Side-chain swaps in an antibody Fv directed at a Drexlerviridae tail assembly chaperone

This site on the Drexlerviridae tail assembly chaperone presents methionine-rich helices beside a polar loop. A binder must cover greasy, flexible side chains while satisfying nearby backbone groups and charges. No experimental measurements are used here; all structures and binding effects are computational predictions.

Target sequence: MSKKFKITLGRLPDFKLPVSMTLQNGETGDMCFTVRHLKASELQEMMQQEKPVSDVEFIKTIASGWDLEEEFNDENIAELLSLFPMAAASMMEAYTAAMIGARAKN

Starting antibody: VH: EVQLVESGGGLVQPGGSLRLSCAASGFTTTLGSDHWVRQAPGKGLEWVASIKLSSGSTYYADSVKGRFTISADTSKNTAYLQMNSLRAEDTAVYYCARLYFIVLQSRMYWGQGTLVTVSS VL: DIQMTQSPSSLSASVGDRVTITCRASQSINILLAWYQQKPGKAPKLLIYSATSLQSGVPSRFSGSRSGTDFTLTISSLQPEDFATYYCQQSYSPLLTFGQGTKVEIK

Folding the sequences together gives this model.
């Protein structure tokens, strides 16, 4: 079944974003973030910062939660990144595909 | 605060080898790729090689395929360009650059360049 | 490979002139186009990223625009420090490509 939402002006609701990560040994890990529907201007503002945002800051800006047992907070996001160094890039690829219908560049 | 510093340039004979390094600081994300771009005397900018920071996927210009290898050590925040079988036409200033991207937004940070001269 | 066709290859202009440089991409690159200024002996300096976004510290007389695969850099009132070579560059593909360059010279 296709899923549809009613288009309304203003902030669109948060949504679930499945993210898959491939480890160096070929195994995959799956998780699901709850993500904000950011406007194009908000994404541009993130890019305009003098320093690139860190992977932790990127995840916190895009997501408001996840389906992991651990609490969604800075310490646990950093732990995720220590175990899965590609997690932010994997999330960005999935988010791009969901938001604008384009696959992020490899 | 974001800095890219190249090293390893110099004079080398044809057929020789050099390894360039690009040490990055102030940039701690995986949302990007590292690149080498060269400029021969009096010429335009020519892309040489790329490596994606997330996957390690590598890409090469046809002019350097089989002779050059790009690599990265993420623990040292450093990219490398191994240049083998060097030719006179490889003489150029070699810049490293880091592309940072978020959802169809991208911005490039550049080093100051290192000169490679291939001459007998 | 994505080809970037930049024009003109050179131009002569006076201080105060409006200068326009164009790049055409051989395929869609969305907004992933940058403009650089380069002076002899220096690294390229970023002017515009994402087709229209002005880099911090770059004067507002520089602007970028896009129409499909056609991209334009405009200098609204040329200043003495603007005499340089300008390049466009796409980042849509990891196989980066640059325009051939446009040398802006004093008349």
């Amino acid at each position: 079944m296709s899923k549809k939402f009613k288009i309304t002006l203003g902030r669109l609701p948060d949504f679930k974003l499945p993210v898959s990560m491939t480890l160096q040994n070929g195994e995959t890990g799956d998780m699901c973030f709850t993500v904000r529907h950011l406007k194009a201007s908000e994404l541009q503002e993130m890019m305009q910062q003098e320093k690139p945002v860190s992977d932790v800051e990127f995840i916190k800006t895009i997501a408001s939660g996840w389906d992991l047992e651990e609490e969604f907070n800075d310490e646990n996001i950093a732990e995720l990144l220590s175990l899965f160094p590609m997690a932010a890039a994997s999330m960005m690829e999935a988010y791009t595909a969901a938001m604008i219908g384009a696959r992020a560049k490899n | 605060e974001v800095q890219l510093v190249e090293s390893g340039g110099g004079l080398v004979q044809p057929g020789g080898s050099l390894r360039l390094s690009c040490a990055a600081s102030g940039f701690t994300t995986t949302l990007g790729s590292d690149h080498w771009v060269r400029q021969a005397p009096g010429k335009g900018l020519e892309w040489v090689a790329s490596i994606k920071l997330s996957s390690g996927s590598t890409y090469y210009a046809d002019s350097v395929k089989g002779r050059f290898t790009i690599s990265a050590d993420t623990s040292k925040n450093t990219a490398y360009l191994q240049m083998n079988s060097l030719r006179a036409e490889d003489t150029a200033v070699y810049y490293c650059a880091r592309l940072y991207f978020i959802v169809l937004q991208s911005r490039m940070y550049w080093g100051q360049g290192t000169l490679v001269t291939v001459s007998s | 490979d994505i080809q970037m066709t930049q024009s003109p290859s050179s131009l002569s202009a006076s201080v105060g002139d409006r200068v326009t440089i164009t790049c055409r991409a051989s395929q869609s690159i969305n907004i992933l186009l940058a403009w650089y200024q380069q002076k002899p002996g220096k690294a390229p300096k970023l002017l515009i990223y994402s087709a229209t976004s002005l880099q911090s510290g770059v004067p507002s007389r520089f602007s970028g625009s896009r129409s499909g695969t056609d991209f334009t850099l405009t200098i609204s009132s040329l200043q003495p420090e603007d005499f340089a070579t300008y390049y466009c560059q796409q980042s849509y593909s990891p196989l980066l490509t640059f325009g051939q360059g446009t040398k802006v010279e004093i008349k």

Numbering is sequential along each chain. Each candidate is built on and compared with the baseline, the best design so far, which changes only when a candidate improves on it.

Predicted affinity following heavy-chain R107A turns out far lower. This CDR-H3 arginine hydrogen-bonds to the backbone of target Met47, Gln49 and Glu50. Alanine lacks both the reach and the side-chain donors, and the variant has no reliable modelled placement, suggesting that the arginine anchors the loop.

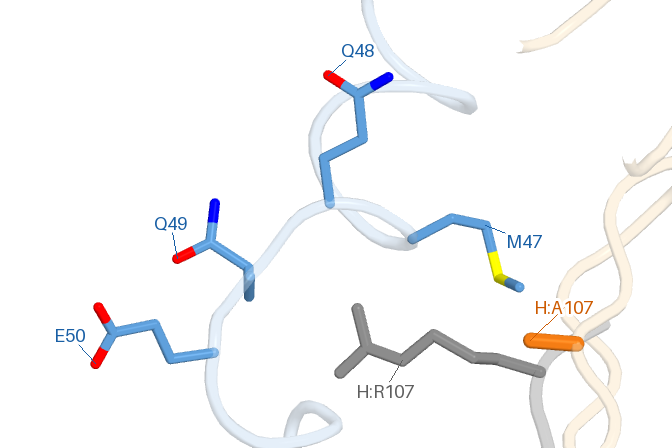
Heavy-chain R107A beside target Met47, Gln49 and Glu50, with the old side chain gray, the new one orange and target residues blue. Dashes in these pictures mark polar contacts in a single prediction; the text goes by what most predictions agree on, which may be fewer bonds.

With light-chain N30E, the modelled association seems to improve. Neither asparagine nor glutamate makes a persistent target contact from this CDR-L1 position, so the contacts leave the gain unexplained, although longer-range electrostatics could contribute. The swap enters the baseline.

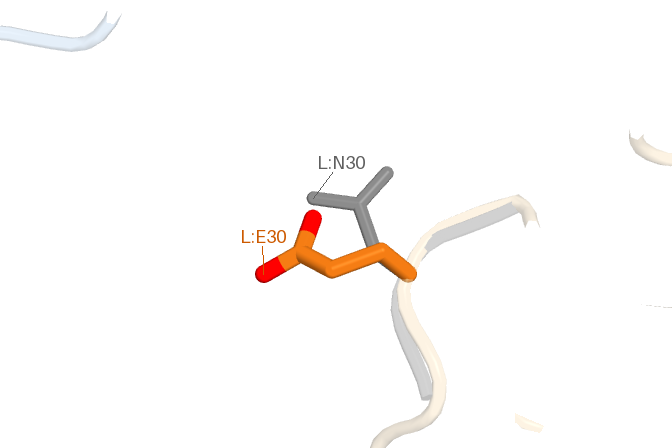
Light-chain N30E, with no target residue near enough to be drawn.

Upon heavy-chain Y100T + Q105Y, the complex is predicted to form far less readily. In the baseline's CDR-H3, Tyr100 rests against target Met47 and Pro52, and Gln105 against target Gln44 and Met47. Threonine would cover much less surface than the ring, but the variant's placement is uncertain and the swaps cannot be separated here.

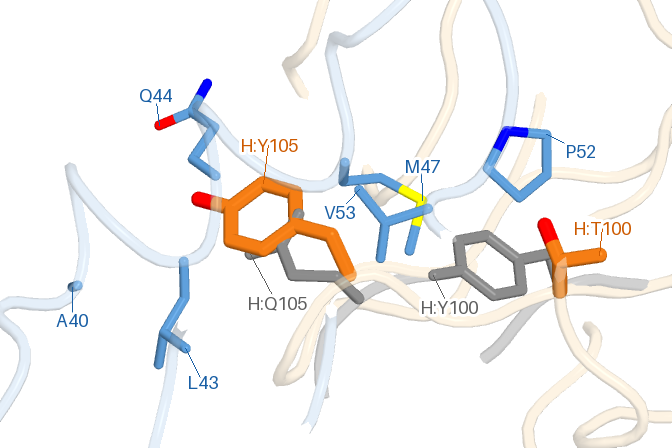
Heavy-chain Y100T + Q105Y laid onto the earlier design's pose, near target Gln44, Met47 and Pro52.

In the computational screen, heavy-chain G26L + Y109N is predicted to weaken binding greatly. Gly26 in CDR-H1 only grazes target Lys51, while Tyr109 in CDR-H3 lies against target Pro52. No dependable binding geometry emerges. Losing either the ring contact or glycine's backbone freedom could be responsible.

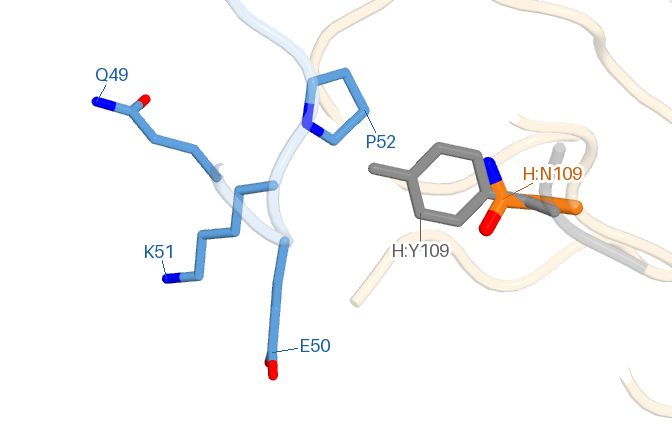
Heavy-chain Y109N near target Lys51 and Pro52.

Computed affinity following heavy-chain Y100F + light-chain S53D turns out about unchanged. Phenylalanine keeps the contacts with target Met47 and Pro52 and also meets Val53, suggesting that the ring matters more than the hydroxyl. In CDR-L2, aspartate gives up serine's hydrogen bond to target Gln44 and only brushes Gln44 and Gln48. Neither swap is kept.

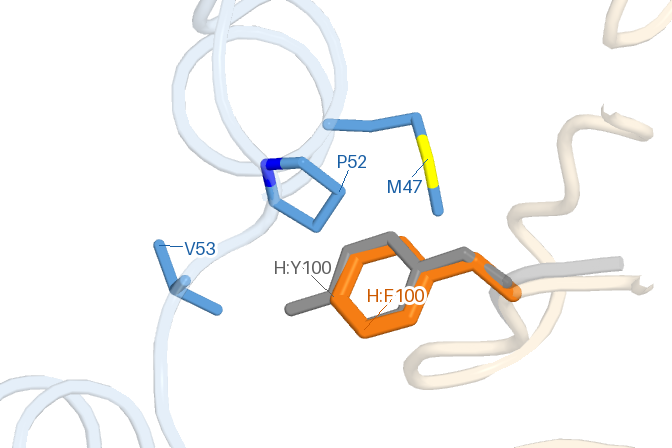
Heavy-chain Y100F with target Met47, Pro52 and Val53.

With heavy-chain L53P + Q105Y, the predicted association appears to improve. Tyrosine retains glutamine's contacts with target Gln44 and Met47 and extends to Leu43, a hydrophobic neighbour well suited to a ring. In CDR-H2, proline grazes target Met86, where leucine had no stable contact. Heavy-chain Thr29 and Thr30 gain hydrogen bonds to the target backbone, while heavy-chain Arg107 loses its bond to target Glu50. Both swaps join the baseline, with neither isolated. Since Q105Y is tolerated here, Y100T is the likelier cause of the earlier loss.

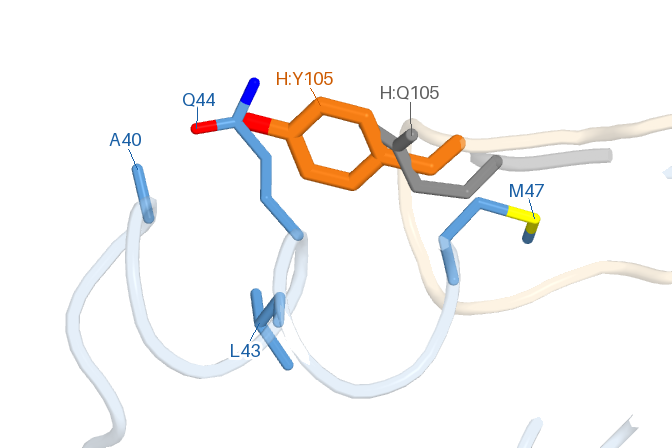
Heavy-chain Q105Y with target Leu43, Gln44 and Met47.

Upon heavy-chain Y109K + light-chain S53E, the modelled complex forms much less readily. Glutamate hydrogen-bonds to target Gln44, which serine only grazes in this baseline. Lysine, however, loses the tyrosine's contact with target Pro52, and heavy-chain Tyr100 loses its bonds to the backbone of target Met46 and Val53. The new polar contact apparently cannot offset these losses.

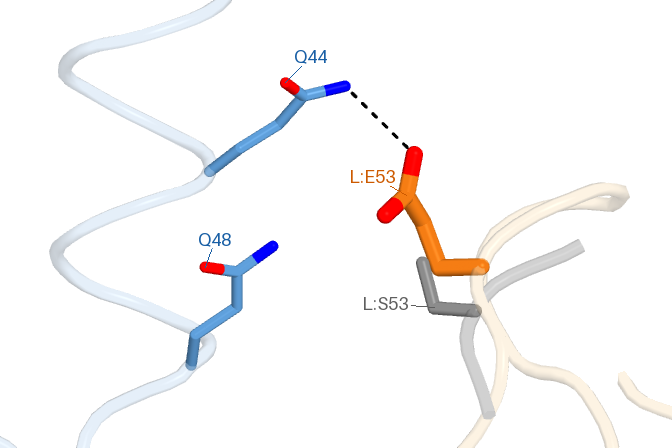
Light-chain S53E beside target Gln44 and Gln48.

Heavy-chain T28D is predicted to leave binding about the same. The CDR-H1 threonine has no lasting target contact, whereas aspartate forms a salt bridge with target Lys51. The cost of stripping water from both charges may cancel the benefit, and the baseline retains threonine.

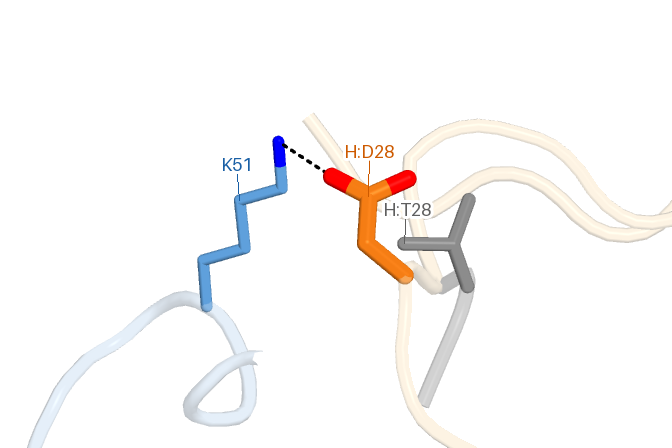
Heavy-chain T28D with target Lys51.

Predicted affinity following heavy-chain G32L + V103Y turns out higher. In CDR-H3, valine contacts target Leu43, Tyr95 and Thr96; tyrosine exchanges Tyr95 for Met99 and Ile100, reaching further along a nonpolar helix face. Position 32 in CDR-H1 makes no steady contact before or after, but nearby heavy-chain Thr28 gains contact with target Ser54 and a backbone hydrogen bond with target Asp55. Both swaps are carried forward.

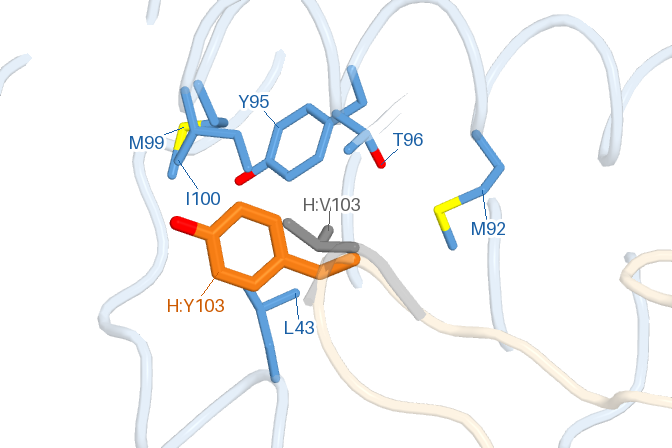
Heavy-chain V103Y among target Leu43, Tyr95, Thr96, Met99 and Ile100.

With heavy-chain Y103I, the computed association seems to deteriorate sharply. Isoleucine touches target Leu43, Tyr95, Thr96 and Ile100 but misses Met99. Heavy-chain Thr29 and light-chain Ser53 lose hydrogen bonds, and heavy-chain Phe101 leaves target Met92. This single swap shows tyrosine's value in the model and suggests that its length and flat shape matter beyond simple hydrophobicity.

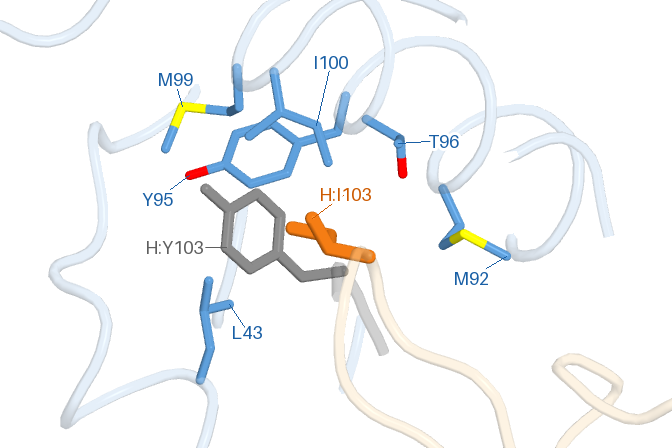
Heavy-chain Y103I among target Leu43, Tyr95, Thr96, Met99 and Ile100.

Upon heavy-chain F101Y + I102T, the complex is expected to form far less readily. Both swaps add hydroxyls to the hydrophobic centre of CDR-H3. Tyrosine loses phenylalanine's contact with target Met92 and merely skims Met47. Threonine keeps target Leu43, Met47 and Met92 but loses isoleucine's contacts with Met46 and Phe58. Added polarity and poorer filling are plausible causes, though neither swap is tested alone.

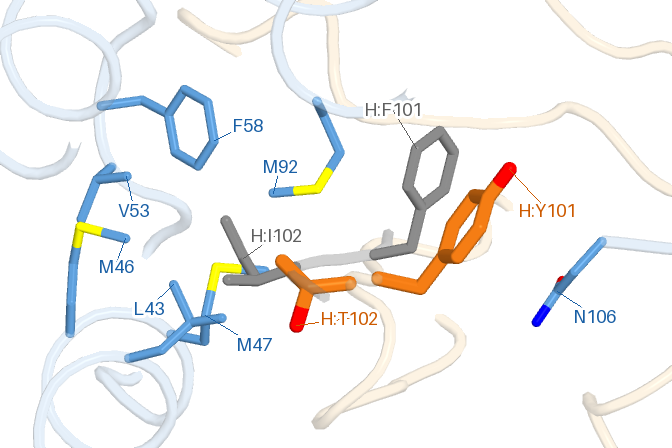
Heavy-chain F101Y + I102T near target Met46, Met47, Phe58 and Met92.

In the screen, heavy-chain T29V + Y105M is predicted to weaken binding markedly. Valine resembles threonine in shape and still touches target Pro52, but lacks its hydroxyl, and the hydrogen bonds to target Asp55 and the Val53 backbone disappear. Methionine keeps target Gln44 and Met47 but loses Leu43. Either change could contribute.

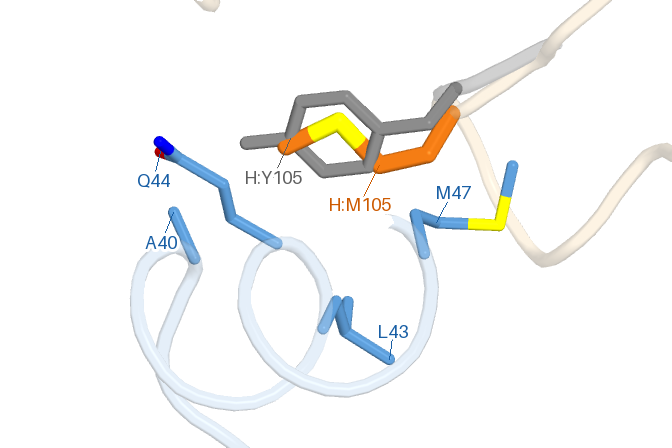
Heavy-chain Y105M with target Leu43, Gln44 and Met47.

Modelled affinity following light-chain S93D turns out essentially unchanged. Neither side chain engages the target consistently from this CDR-L3 position, so the added charge seems to find no partner. Serine stays.

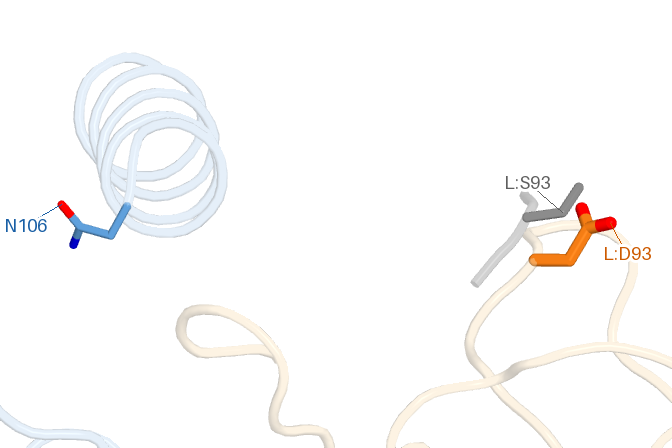
Light-chain S93D near target Asn106.

With heavy-chain Y105V + Y109F, the predicted association seems to deteriorate. The shorter valine retains target Leu43 and Met47 but not Gln44. Phenylalanine does not keep tyrosine's contact with target Pro52, so a ring alone may be insufficient there. Heavy-chain Thr28 and Thr29 also lose hydrogen bonds to the target backbone.

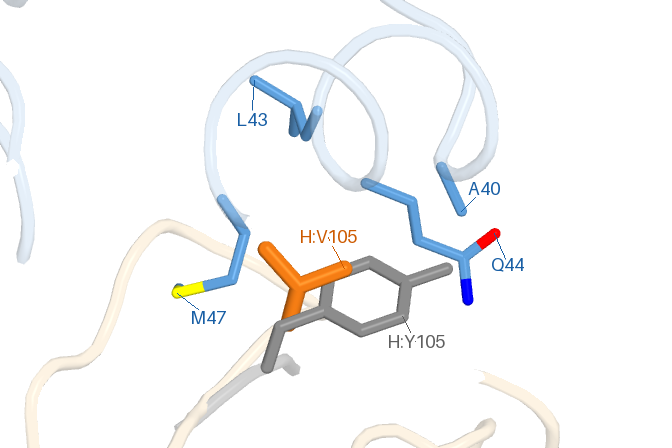
Heavy-chain Y105V with target Leu43, Gln44 and Met47.

Upon heavy-chain L104I, the modelled complex forms about as readily. Both isomers rest against target Ile100, suggesting that this CDR-H3 contact tolerates a change in branching. The baseline keeps leucine.

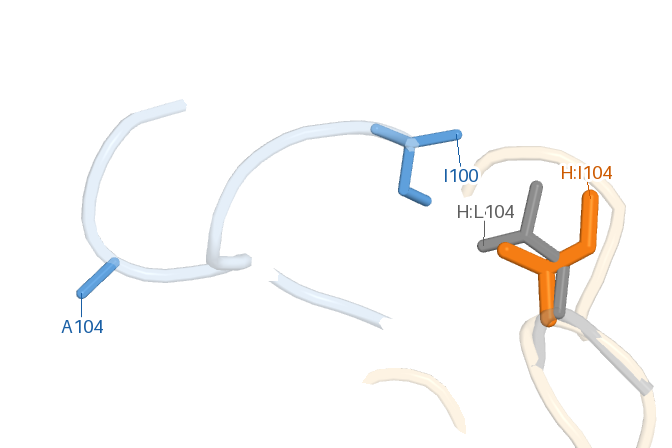
Heavy-chain L104I near target Ile100 and Ala104.

Heavy-chain S106H + light-chain S91T is predicted to have little effect on binding. Histidine, like serine, only skims target Met47 from CDR-H3, and the CDR-L3 position makes no regular contact either way. Heavy-chain Thr28 loses its contacts with target Ser54 and Asp55 without evident cost. Neither swap is adopted.

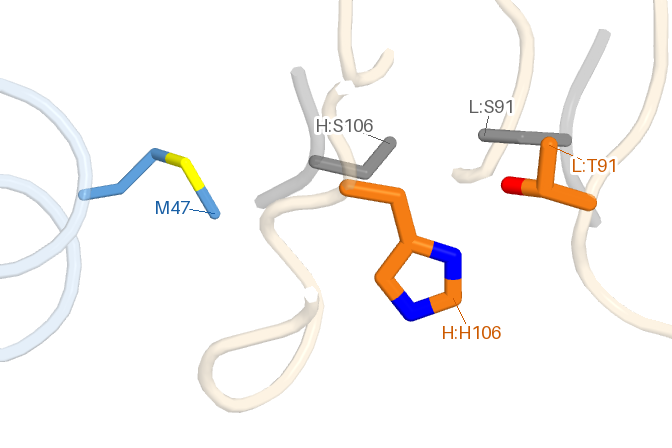
Heavy-chain S106H + light-chain S91T, with target Met47.

Computed affinity following heavy-chain Y105L + light-chain Y92D turns out lower. Leucine keeps tyrosine's partners, target Leu43, Gln44 and Met47, and the CDR-L3 position has no steady contact with either side chain. Direct contacts therefore explain little, although heavy-chain Thr29 loses its bond to target Val53 and heavy-chain Leu104 leaves target Ile100.

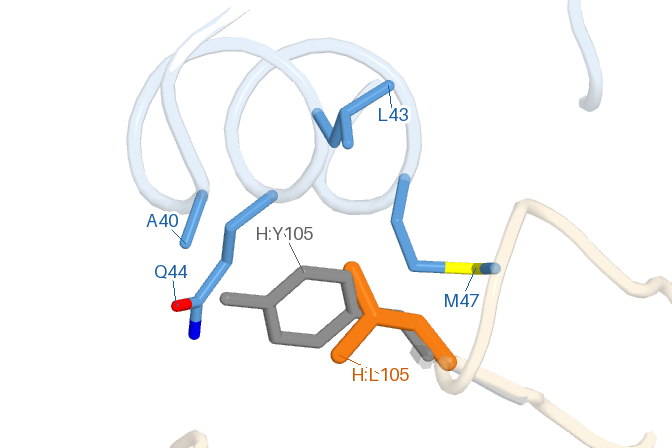
Heavy-chain Y105L with target Leu43, Gln44 and Met47.

The best design overall carries heavy-chain G32L + L53P + V103Y + Q105Y and light-chain N30E. It is predicted to bind far better than the starting antibody, with a confidently modelled interface. In this complex, light-chain Glu30 forms a salt bridge with target Arg103, a contact not seen when the swap was introduced.

Final antibody: VH: EVQLVESGGGLVQPGGSLRLSCAASGFTTTLLSDHWVRQAPGKGLEWVASIKPSSGSTYYADSVKGRFTISADTSKNTAYLQMNSLRAEDTAVYYCARLYFIYLYSRMYWGQGTLVTVSS VL: DIQMTQSPSSLSASVGDRVTITCRASQSIEILLAWYQQKPGKAPKLLIYSATSLQSGVPSRFSGSRSGTDFTLTISSLQPEDFATYYCQQSYSPLLTFGQGTKVEIK

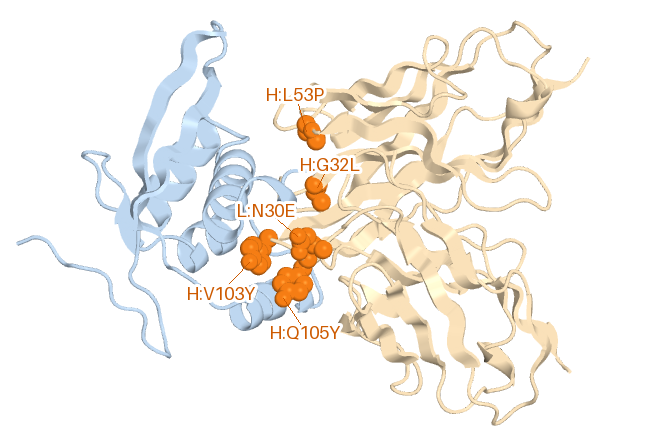
The whole final complex, with the target pale blue, the binder pale orange and side chains that differ from the start as orange spheres.

The predictions favor a hydrophobic, aromatic CDR-H3 against the target's helices. On the heavy chain, this means nonpolar Phe101 and Ile102 around target Met92, Tyr103 reaching target Met99 and Ile100, leucine or isoleucine at 104, and probably Tyr105 across target Leu43, Gln44 and Met47. Near target Pro52, they favor an aromatic ring at heavy-chain 100 and tyrosine at 109, although the evidence comes from paired swaps.

Around this core, the predictions favor heavy-chain Arg107 bonding to the target backbone, heavy-chain Thr29 and Thr30 bonding to target Asp55, and glutamate at light-chain 30. They disfavor removing that arginine, shrinking the tyrosines to smaller side chains, or adding hydroxyls together at heavy-chain 101 and 102. An extra peripheral charge brings no assured predicted gain, even when it forms a salt bridge.